The target is a DUF7086 domain-containing protein from Prunus. Its binding site is largely helical, with a contribution from a loop near the C terminus.

Target sequence: MLKQRKPEYIEAPFPWAAPKRATVHSLEYLHSNRIGTISGLVQCQKCDESYEISYDLRQKFTEIASYISEHKSSMHDRAPTVWMNPALPDCKHCDQRNCMKPVISKKRSINWLFLFLGQMLGCCQTSELKYFCKHTKNHRTGAKDRVLHLTYLGIYKQLAPHWTP

Starting minibinder, 79 residues: NELEEKIEKARSLLSKLFALANKKGFSAYFEIKKIARELKKLIEEAEKMIKEENADEYKSSAEFFRDWLEYYMEKYGIQ

Backbone model:
């Protein structure tokens, strides 16, 4: 009797997502497919208005790559405060500050690259981050700050597999 | 293969730019400028070899490095 397994291949939920769980395409792939803008849905925690925001891939990747290079050794494998408690965009409709939370889907449809570039991965639940670690062979059990750290570095490695921070 | 070696070196230089980008100060700026100019020379050499050897499988990589280089040169005002 054959044991049923989860399919390795899934329908890619976004153009920048690989057809594999918890996987984003590399920077080189994104460039060759003319993907330079990464978007995602956010919702105001005060007025409930939701809208799409967009990031320039090169600008946002540069910001976080530089941050990781500067601070990784001092993190001691734990997410820093700025990752654990993300700064959120202000609502352009009701003018509330720090209130536009990313809309996070079921685990296999999480917009990982968008959350990474916005430095909003800390908005994920621990179980969602552990899903990422499971499917990227980061066998991490532990507190949210440790799995969040692994998730940031894991996505960075997917984007820039030849770079070692 | 000489072309592959140039491509791998270009990846290494671009990775250094990723690490240094947004650092403040004159020493960081001059290091970025030095690496960007080294990367530019390497990309130009690779592009020439790709054309001369009809190595079309490397075109996408060369374009990737050039677009990132131009982004950083524009960001830092490098000629």
């Amino acid at each position: 009797m054959l044991k049923q397994r989860k399919p390795e291949y899934i329908e890619a939920p976004f153009p920048w997502a690989a057809p594999k769980r918890a996987t984003v395409h590399s920077l080189e792939y994104l460039h060759s497919n003319r993907i330079g803008t990464i978007s995602g849905l956010v919702q105001c925690q005060k007025c409930d208005e939701s809208y799409e925001i967009s990031y320039d891939l090169r600008q946002k990747f540069t910001e976080i790559a530089s941050y990781i290079s500067e601070h990784k050794s001092s993190m001691h494998d734990r997410a820093p405060t700025v990752w654990m408690n993300p700064a959120l965009p202000d609502c352009k409709h009701c003018d509330q500050r720090n209130c536009m939370k990313p809309v996070i889907s079921k685990k296999r449809s999480i917009n990982w690259l968008f959350l990474f570039l916005g430095q909003m991965l800390g908005c994920c639940q621990t179980s969602e981050l552990k899903y990422f670690c499971k499917h990227t062979k980061n066998h991490r059990t532990g507190a949210k700050d440790r799995v969040l750290h692994l998730t940031y570095l894991g996505i960075y490695k997917q984007l820039a597999p030849h770079w070692t921070p | 293969n000489e072309l592959e070696e140039k491509i791998e070196k270009a990846r290494s230089l671009l990775s250094k730019l990723f690490a240094l980008a947004n650092k403040k100060g004159f020493s960081a700026y001059f290091e970025i400028k030095k690496i960007a100019r080294e990367l530019k020379k390497l990309i130009e050499e690779a592009e020439k070899m790709i054309k001369e050897e009809n190595a079309d499988e490397y075109k996408s990589s060369a374009e990737f490095f050039r677009d990132w280089l131009e982004y950083y040169m524009e960001k830092y005002g490098i000629q």

The binder engages through its first and third helices. In helix 1, R11 and S15 reach the target's H162 and W163, while F18 rests against target L27 and F61. In helix 3, F64, W68, Y71 and Y72 cover a surface that includes target L27, H31, R58 and T62. All structures and binding outcomes here are computed, and none has been measured. Each design modifies the incumbent, the best sequence so far.

## Design 1

With F18L/N22Q/Y71M, predicted affinity falls far below that of the starting design. Binder L18 leaves target L27 for T62, A65 and W163, and Q22 lies against target E63 and S66. M71 still meets target R58, but lacks a flat ring to set against the arginine, which may contribute to the loss.

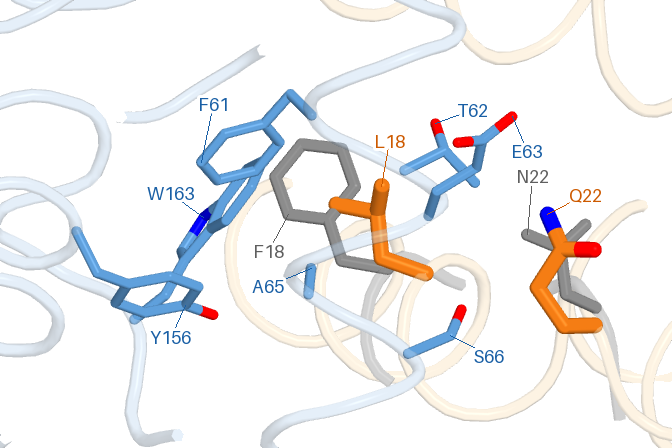
F18L and N22Q near target F61, T62 and S66, with old side chains gray, new ones orange and target residues blue. Each close-up shows one of several predicted models, with close polar atoms joined by dashes; the discussion ignores those that don't recur across predictions.

## Design 2

F64L/D67T/Y72W is predicted to lower affinity sharply. The smaller L64 retains target L27 and E28 but no longer reaches H31. T67 keeps a hydrogen bond to target H31 while removing a negative charge beside R58, and W72 loses the hydrogen bond to target T62. Any of these could weaken the hold of helix 3.

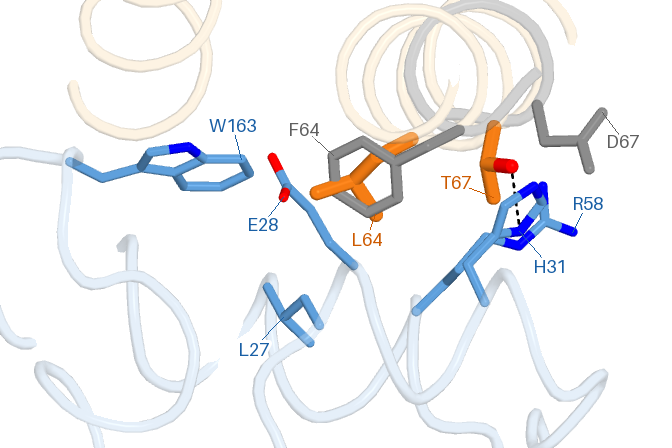
F64L and D67T with target L27, E28, H31 and R58.

## Design 3

Modelled binding under R11E/S15M/F64A is severely impaired. E11 gives up the salt bridge to target E28 and bonds to T164, while M15 extends to target A65 and S69. A64 vacates the target's L27, E28 and H31 surface. The binder shifts, and its new contacts apparently cannot replace the old.

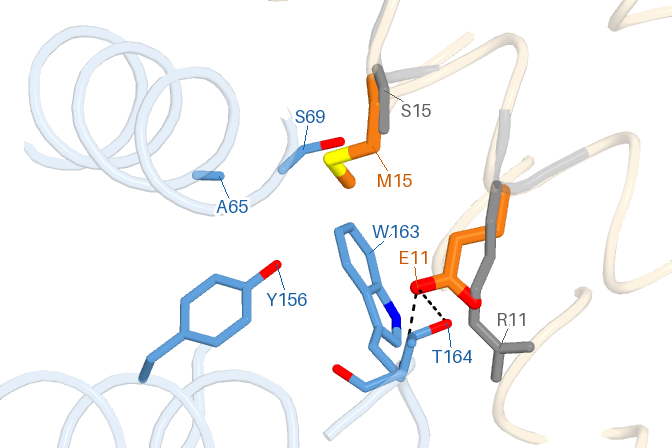
R11E and S15M near target S69, W163 and T164, with the old binder laid onto the new pose.

## Design 4

For L20N/W68F/Y71H, the expected strength of binding shrinks greatly. N20 stays peripheral, and H71 gains a hydrogen bond to target R58. However, F68 falls short of target F61, and binder Y72 parts from target T62. The reach of the larger tryptophan ring may matter.

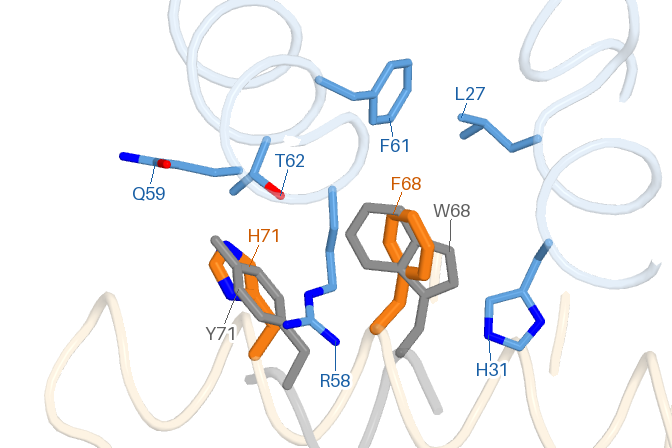
W68F and Y71H with target L27, R58, F61 and T62.

## Design 5

With R11Y/F18E/Y72H, computed affinity roughly matches the incumbent's, so the starting design stays. Y11 replaces the salt bridge to target E28 with a hydrogen bond and adds packing against W163. E18 keeps contact with target F61 and bonds to T62, which H72 now only grazes. Gains and losses may cancel.

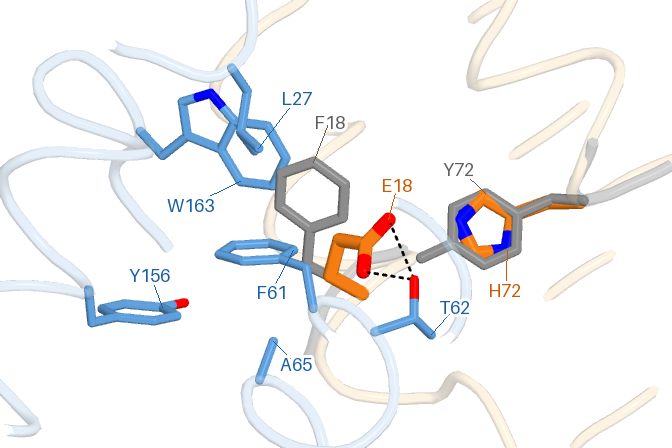
F18E and Y72H with target F61, T62 and W163.

## Design 6

According to the model, E63D/F64L/W68H greatly lowers affinity. No reliable bound arrangement emerges, so new contacts cannot be assigned. Binder E63 only skims target H31 in the incumbent, making the shrinkage of the well-packed F64 and W68 the likelier cause.

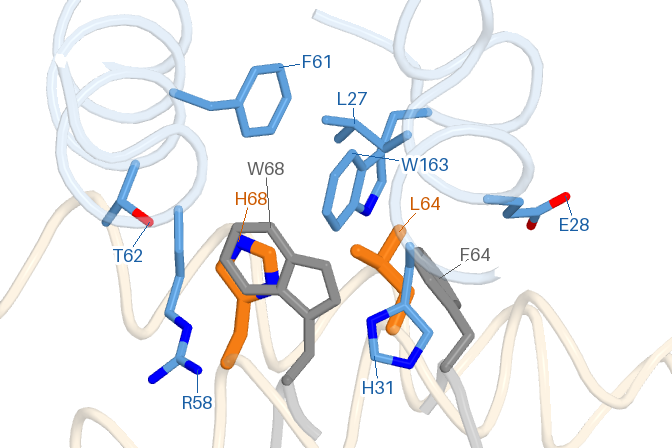
F64L and W68H with target L27, H31, R58 and F61.

## Design 7

Predicted binding under A21I/N22D/E63L is strongly impaired. I21 loses a backbone hydrogen bond to target S66, although D22 forms its own bond there and binder L63 settles against target H31. Binder F18 also separates from target F61. These modest changes do not readily explain so large a decline.

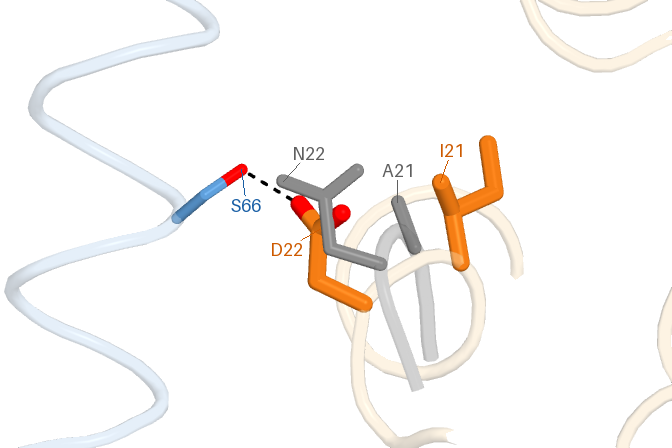
A21I and N22D beside target S66, with the old binder laid onto the new pose.

## Design 8

For R11T/F64S/W68E, modelled binding weakens drastically, and the binder cannot be placed with confidence. The substitutions remove the arginine paired with target E28 and both helix 3 rings covering target L27. Serine and glutamate are probably poor partners for that nonpolar side chain.

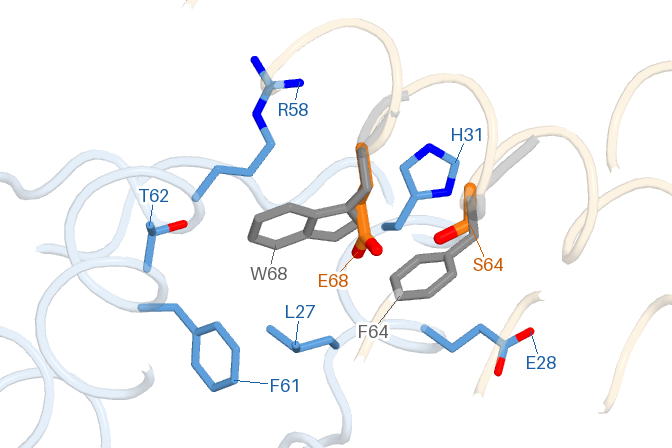
F64S and W68E near target L27, E28 and F61, with the variant laid onto the earlier pose.

## Design 9

With R11N/S60N/E63S, predicted affinity increases, and this design becomes the incumbent. N11 keeps contact with target H162 without the E28 salt bridge, and N60 rests on target S32. The small S63 hydrogen-bonds to target H31, while binder D67 exchanges its bond to that histidine for a salt bridge with target R58. This redistribution of polar partners plausibly supplies the gain.

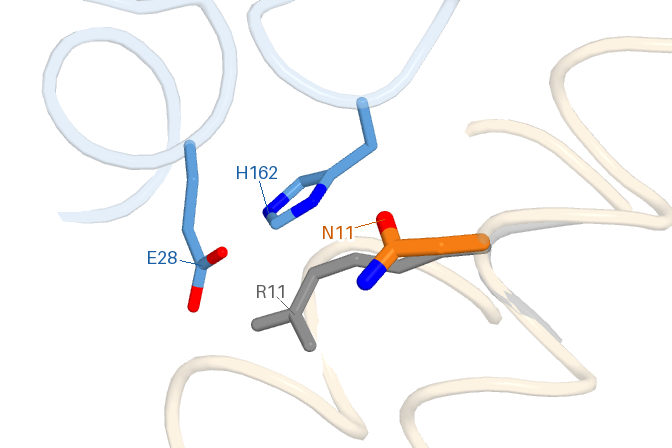
R11N with target E28 and H162.

## Design 10

F18D/N22L/F64A is expected to reduce affinity severely. The model finds no dependable way to seat the binder. In the incumbent, F18 covers target L27 and F61, and F64 covers target L27, E28 and H31, so removing both rings probably deprives both helices of nonpolar support.

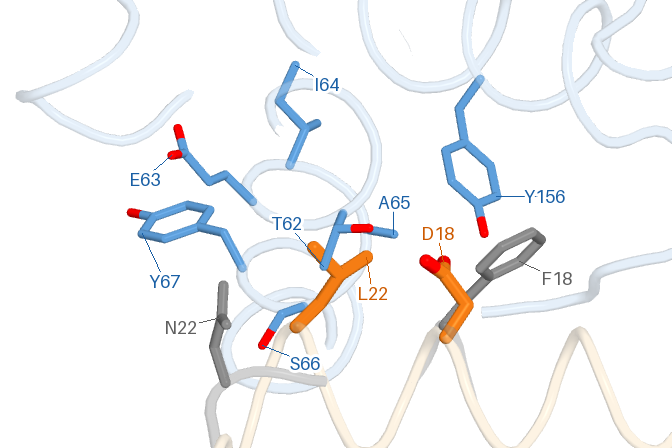
F18D and N22L near target T62, A65 and S66, with the variant laid onto the earlier pose.

## Design 11

Computed binding under F18M/F64M/W68Q is greatly impaired, and the bound geometry is again uncertain. Methionine preserves hydrophobicity but is flexible, and glutamine is polar. Together they seem unable to replace the rigid rings around target L27 and F61.

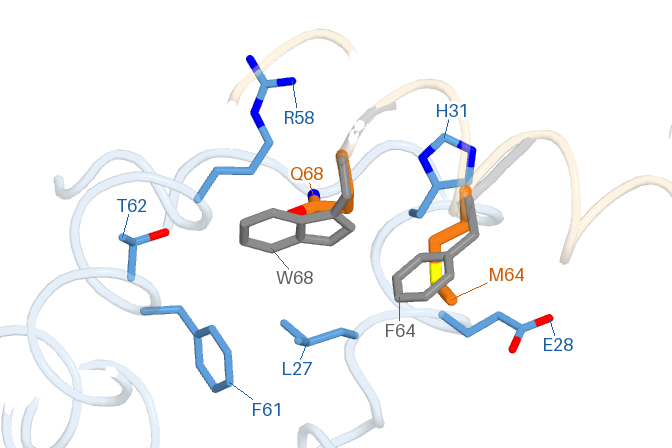
F64M and W68Q near target L27, R58 and F61, with the variant laid onto the earlier pose.

## Design 12

For S15P/A46I/Y71F, the predicted strength of binding grows, and all three substitutions enter the incumbent. P15 loses a backbone hydrogen bond to target W163 but stays against its ring, joined now by binder L14 and a hydrogen-bonding N11. F71 keeps target R58 and adds Q59, while I46, in helix 2, makes no lasting target contact. Closer enclosure of the tryptophan may help, though no substitution is tested alone.

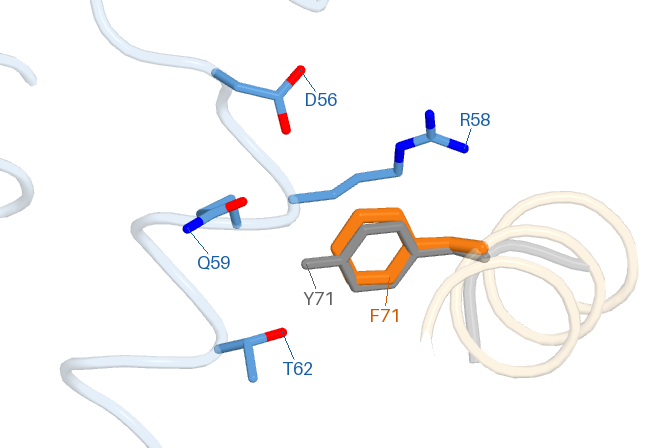
Y71F with target D56, R58, Q59 and T62.

## Design 13

With N11Q/P15F/A19V, modelled affinity decreases relative to the incumbent. Q11 and F15 both remain against target W163, and V19 reaches target S69. Yet binder W68 loses target W163, and binder F18 and N22 lose hydrogen bonds to target S66. Bulkier side chains may disturb the seating of helix 1.

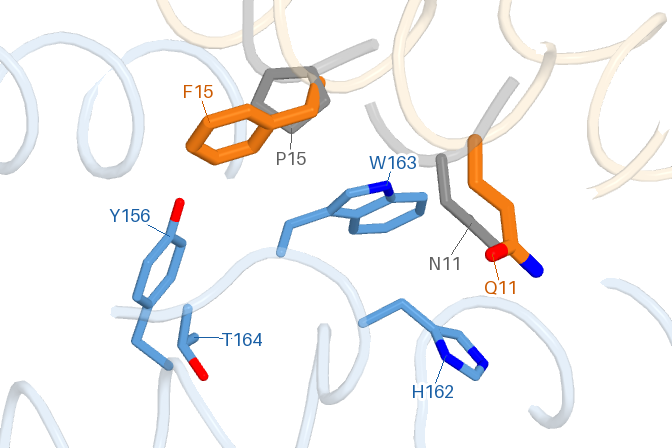
N11Q and P15F with target H162, W163 and T164.

## Design 14

The model indicates that A19Y/F71L/Y72H lowers affinity steeply. Y19 remains marginal, L71 loses the packing against target R58 and Q59, and H72 drops the bond to target T62. Binder N11 also releases target W163. Since Y72H is tolerated in design 5, the lost ring at position 71 is a stronger suspect.

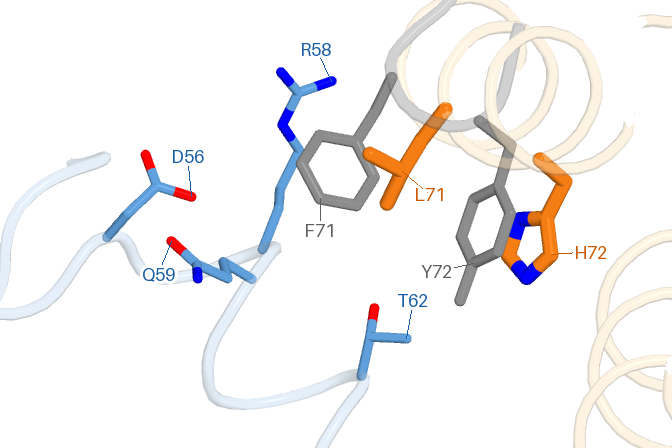
F71L and Y72H with target R58, Q59 and T62.

## Design 15

Predicted binding under P15V/F18S/F64L is roughly preserved, and the incumbent stays. V15 holds target W163, and L64 loses that contact but retains target L27, E28 and H31. S18 surrenders most of the phenylalanine's contacts. New packing, including binder W68 against target L27 and binder Y72 against target T62, may compensate.

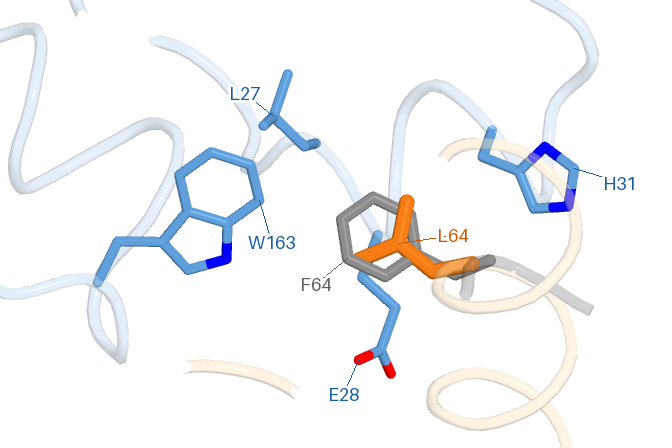
F64L with target L27, E28, H31 and W163.

## Design 16

For P15S/N60S/F71Q, computed binding strength falls a long way. The restored serines hydrogen-bond to the target's T164 backbone and S32, but Q71 keeps only target R58, losing Q59. Binder S63 and Y72 also lose hydrogen bonds, to target H31 and T62 respectively. The new polar contacts apparently do not repay these losses.

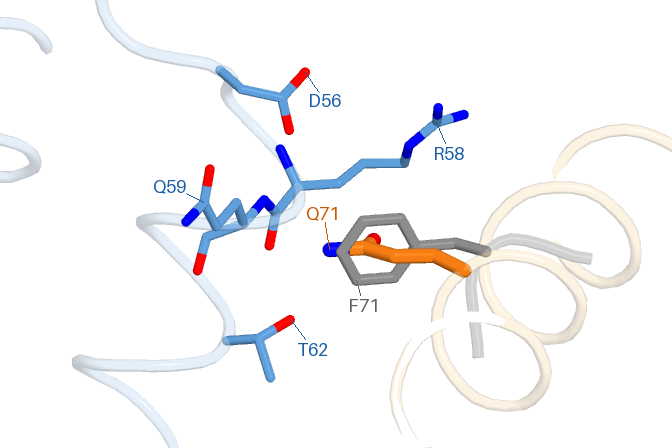
F71Q with target R58, Q59 and T62.

## Design 17

With F64N/D67W/F71R, predicted affinity drops far below the incumbent's, and no trustworthy complex emerges. N64 puts a polar group where a ring covers target L27, W67 cannot form the salt bridge with target R58, and R71 may repel that same arginine.

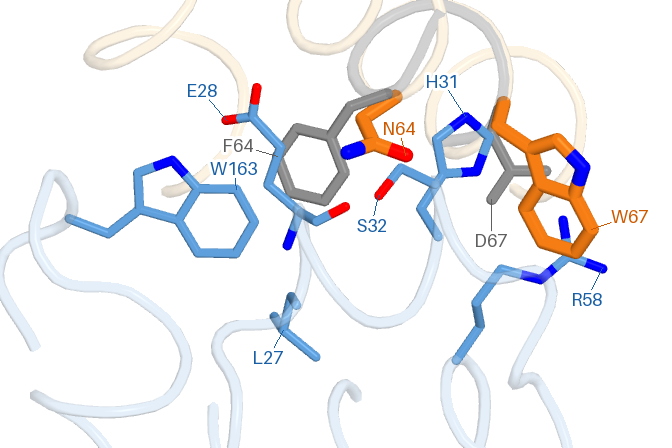
F64N and D67W near target L27, H31 and R58, with the variant laid onto the earlier pose.

## What the target favors

The best design by predicted binding is design 12, which carries R11N/S15P/A46I/S60N/E63S/Y71F and has a confidently modelled interface.

Final sequence: NELEEKIEKANSLLPKLFALANKKGFSAYFEIKKIARELKKLIEEIEKMIKEENADEYKNSASFFRDWLEFYMEKYGIQ

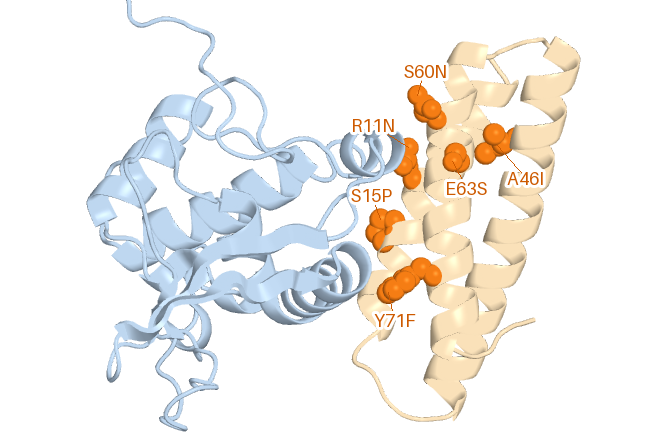
The final complex, with the target pale blue, the binder pale orange and side chains that differ from the start as orange spheres.

Because substitutions always come in groups, preferences at single positions are inferences. The predictions favor a hydrophobic face on binder helix 3, with tryptophan at 68 against target R58, F61 and W163, and a six-membered aromatic ring at 71 against target R58. Position 64 suits phenylalanine over target L27, E28 and H31, with leucine tolerated in one combination. Around this face, they favor binder S63 bonding to target H31 and binder D67 pairing with target R58.

On helix 1, the predictions favor compact residues around target W163, such as asparagine at 11 and proline or valine at 15. Binder F18 and Y72 contribute contacts but are sometimes replaceable, and the salt bridge to target E28 is dispensable. The changes to avoid are replacing binder W68, making position 64 small or polar, and departing from phenylalanine or tyrosine at 71, since every design that does so is predicted to bind far more weakly.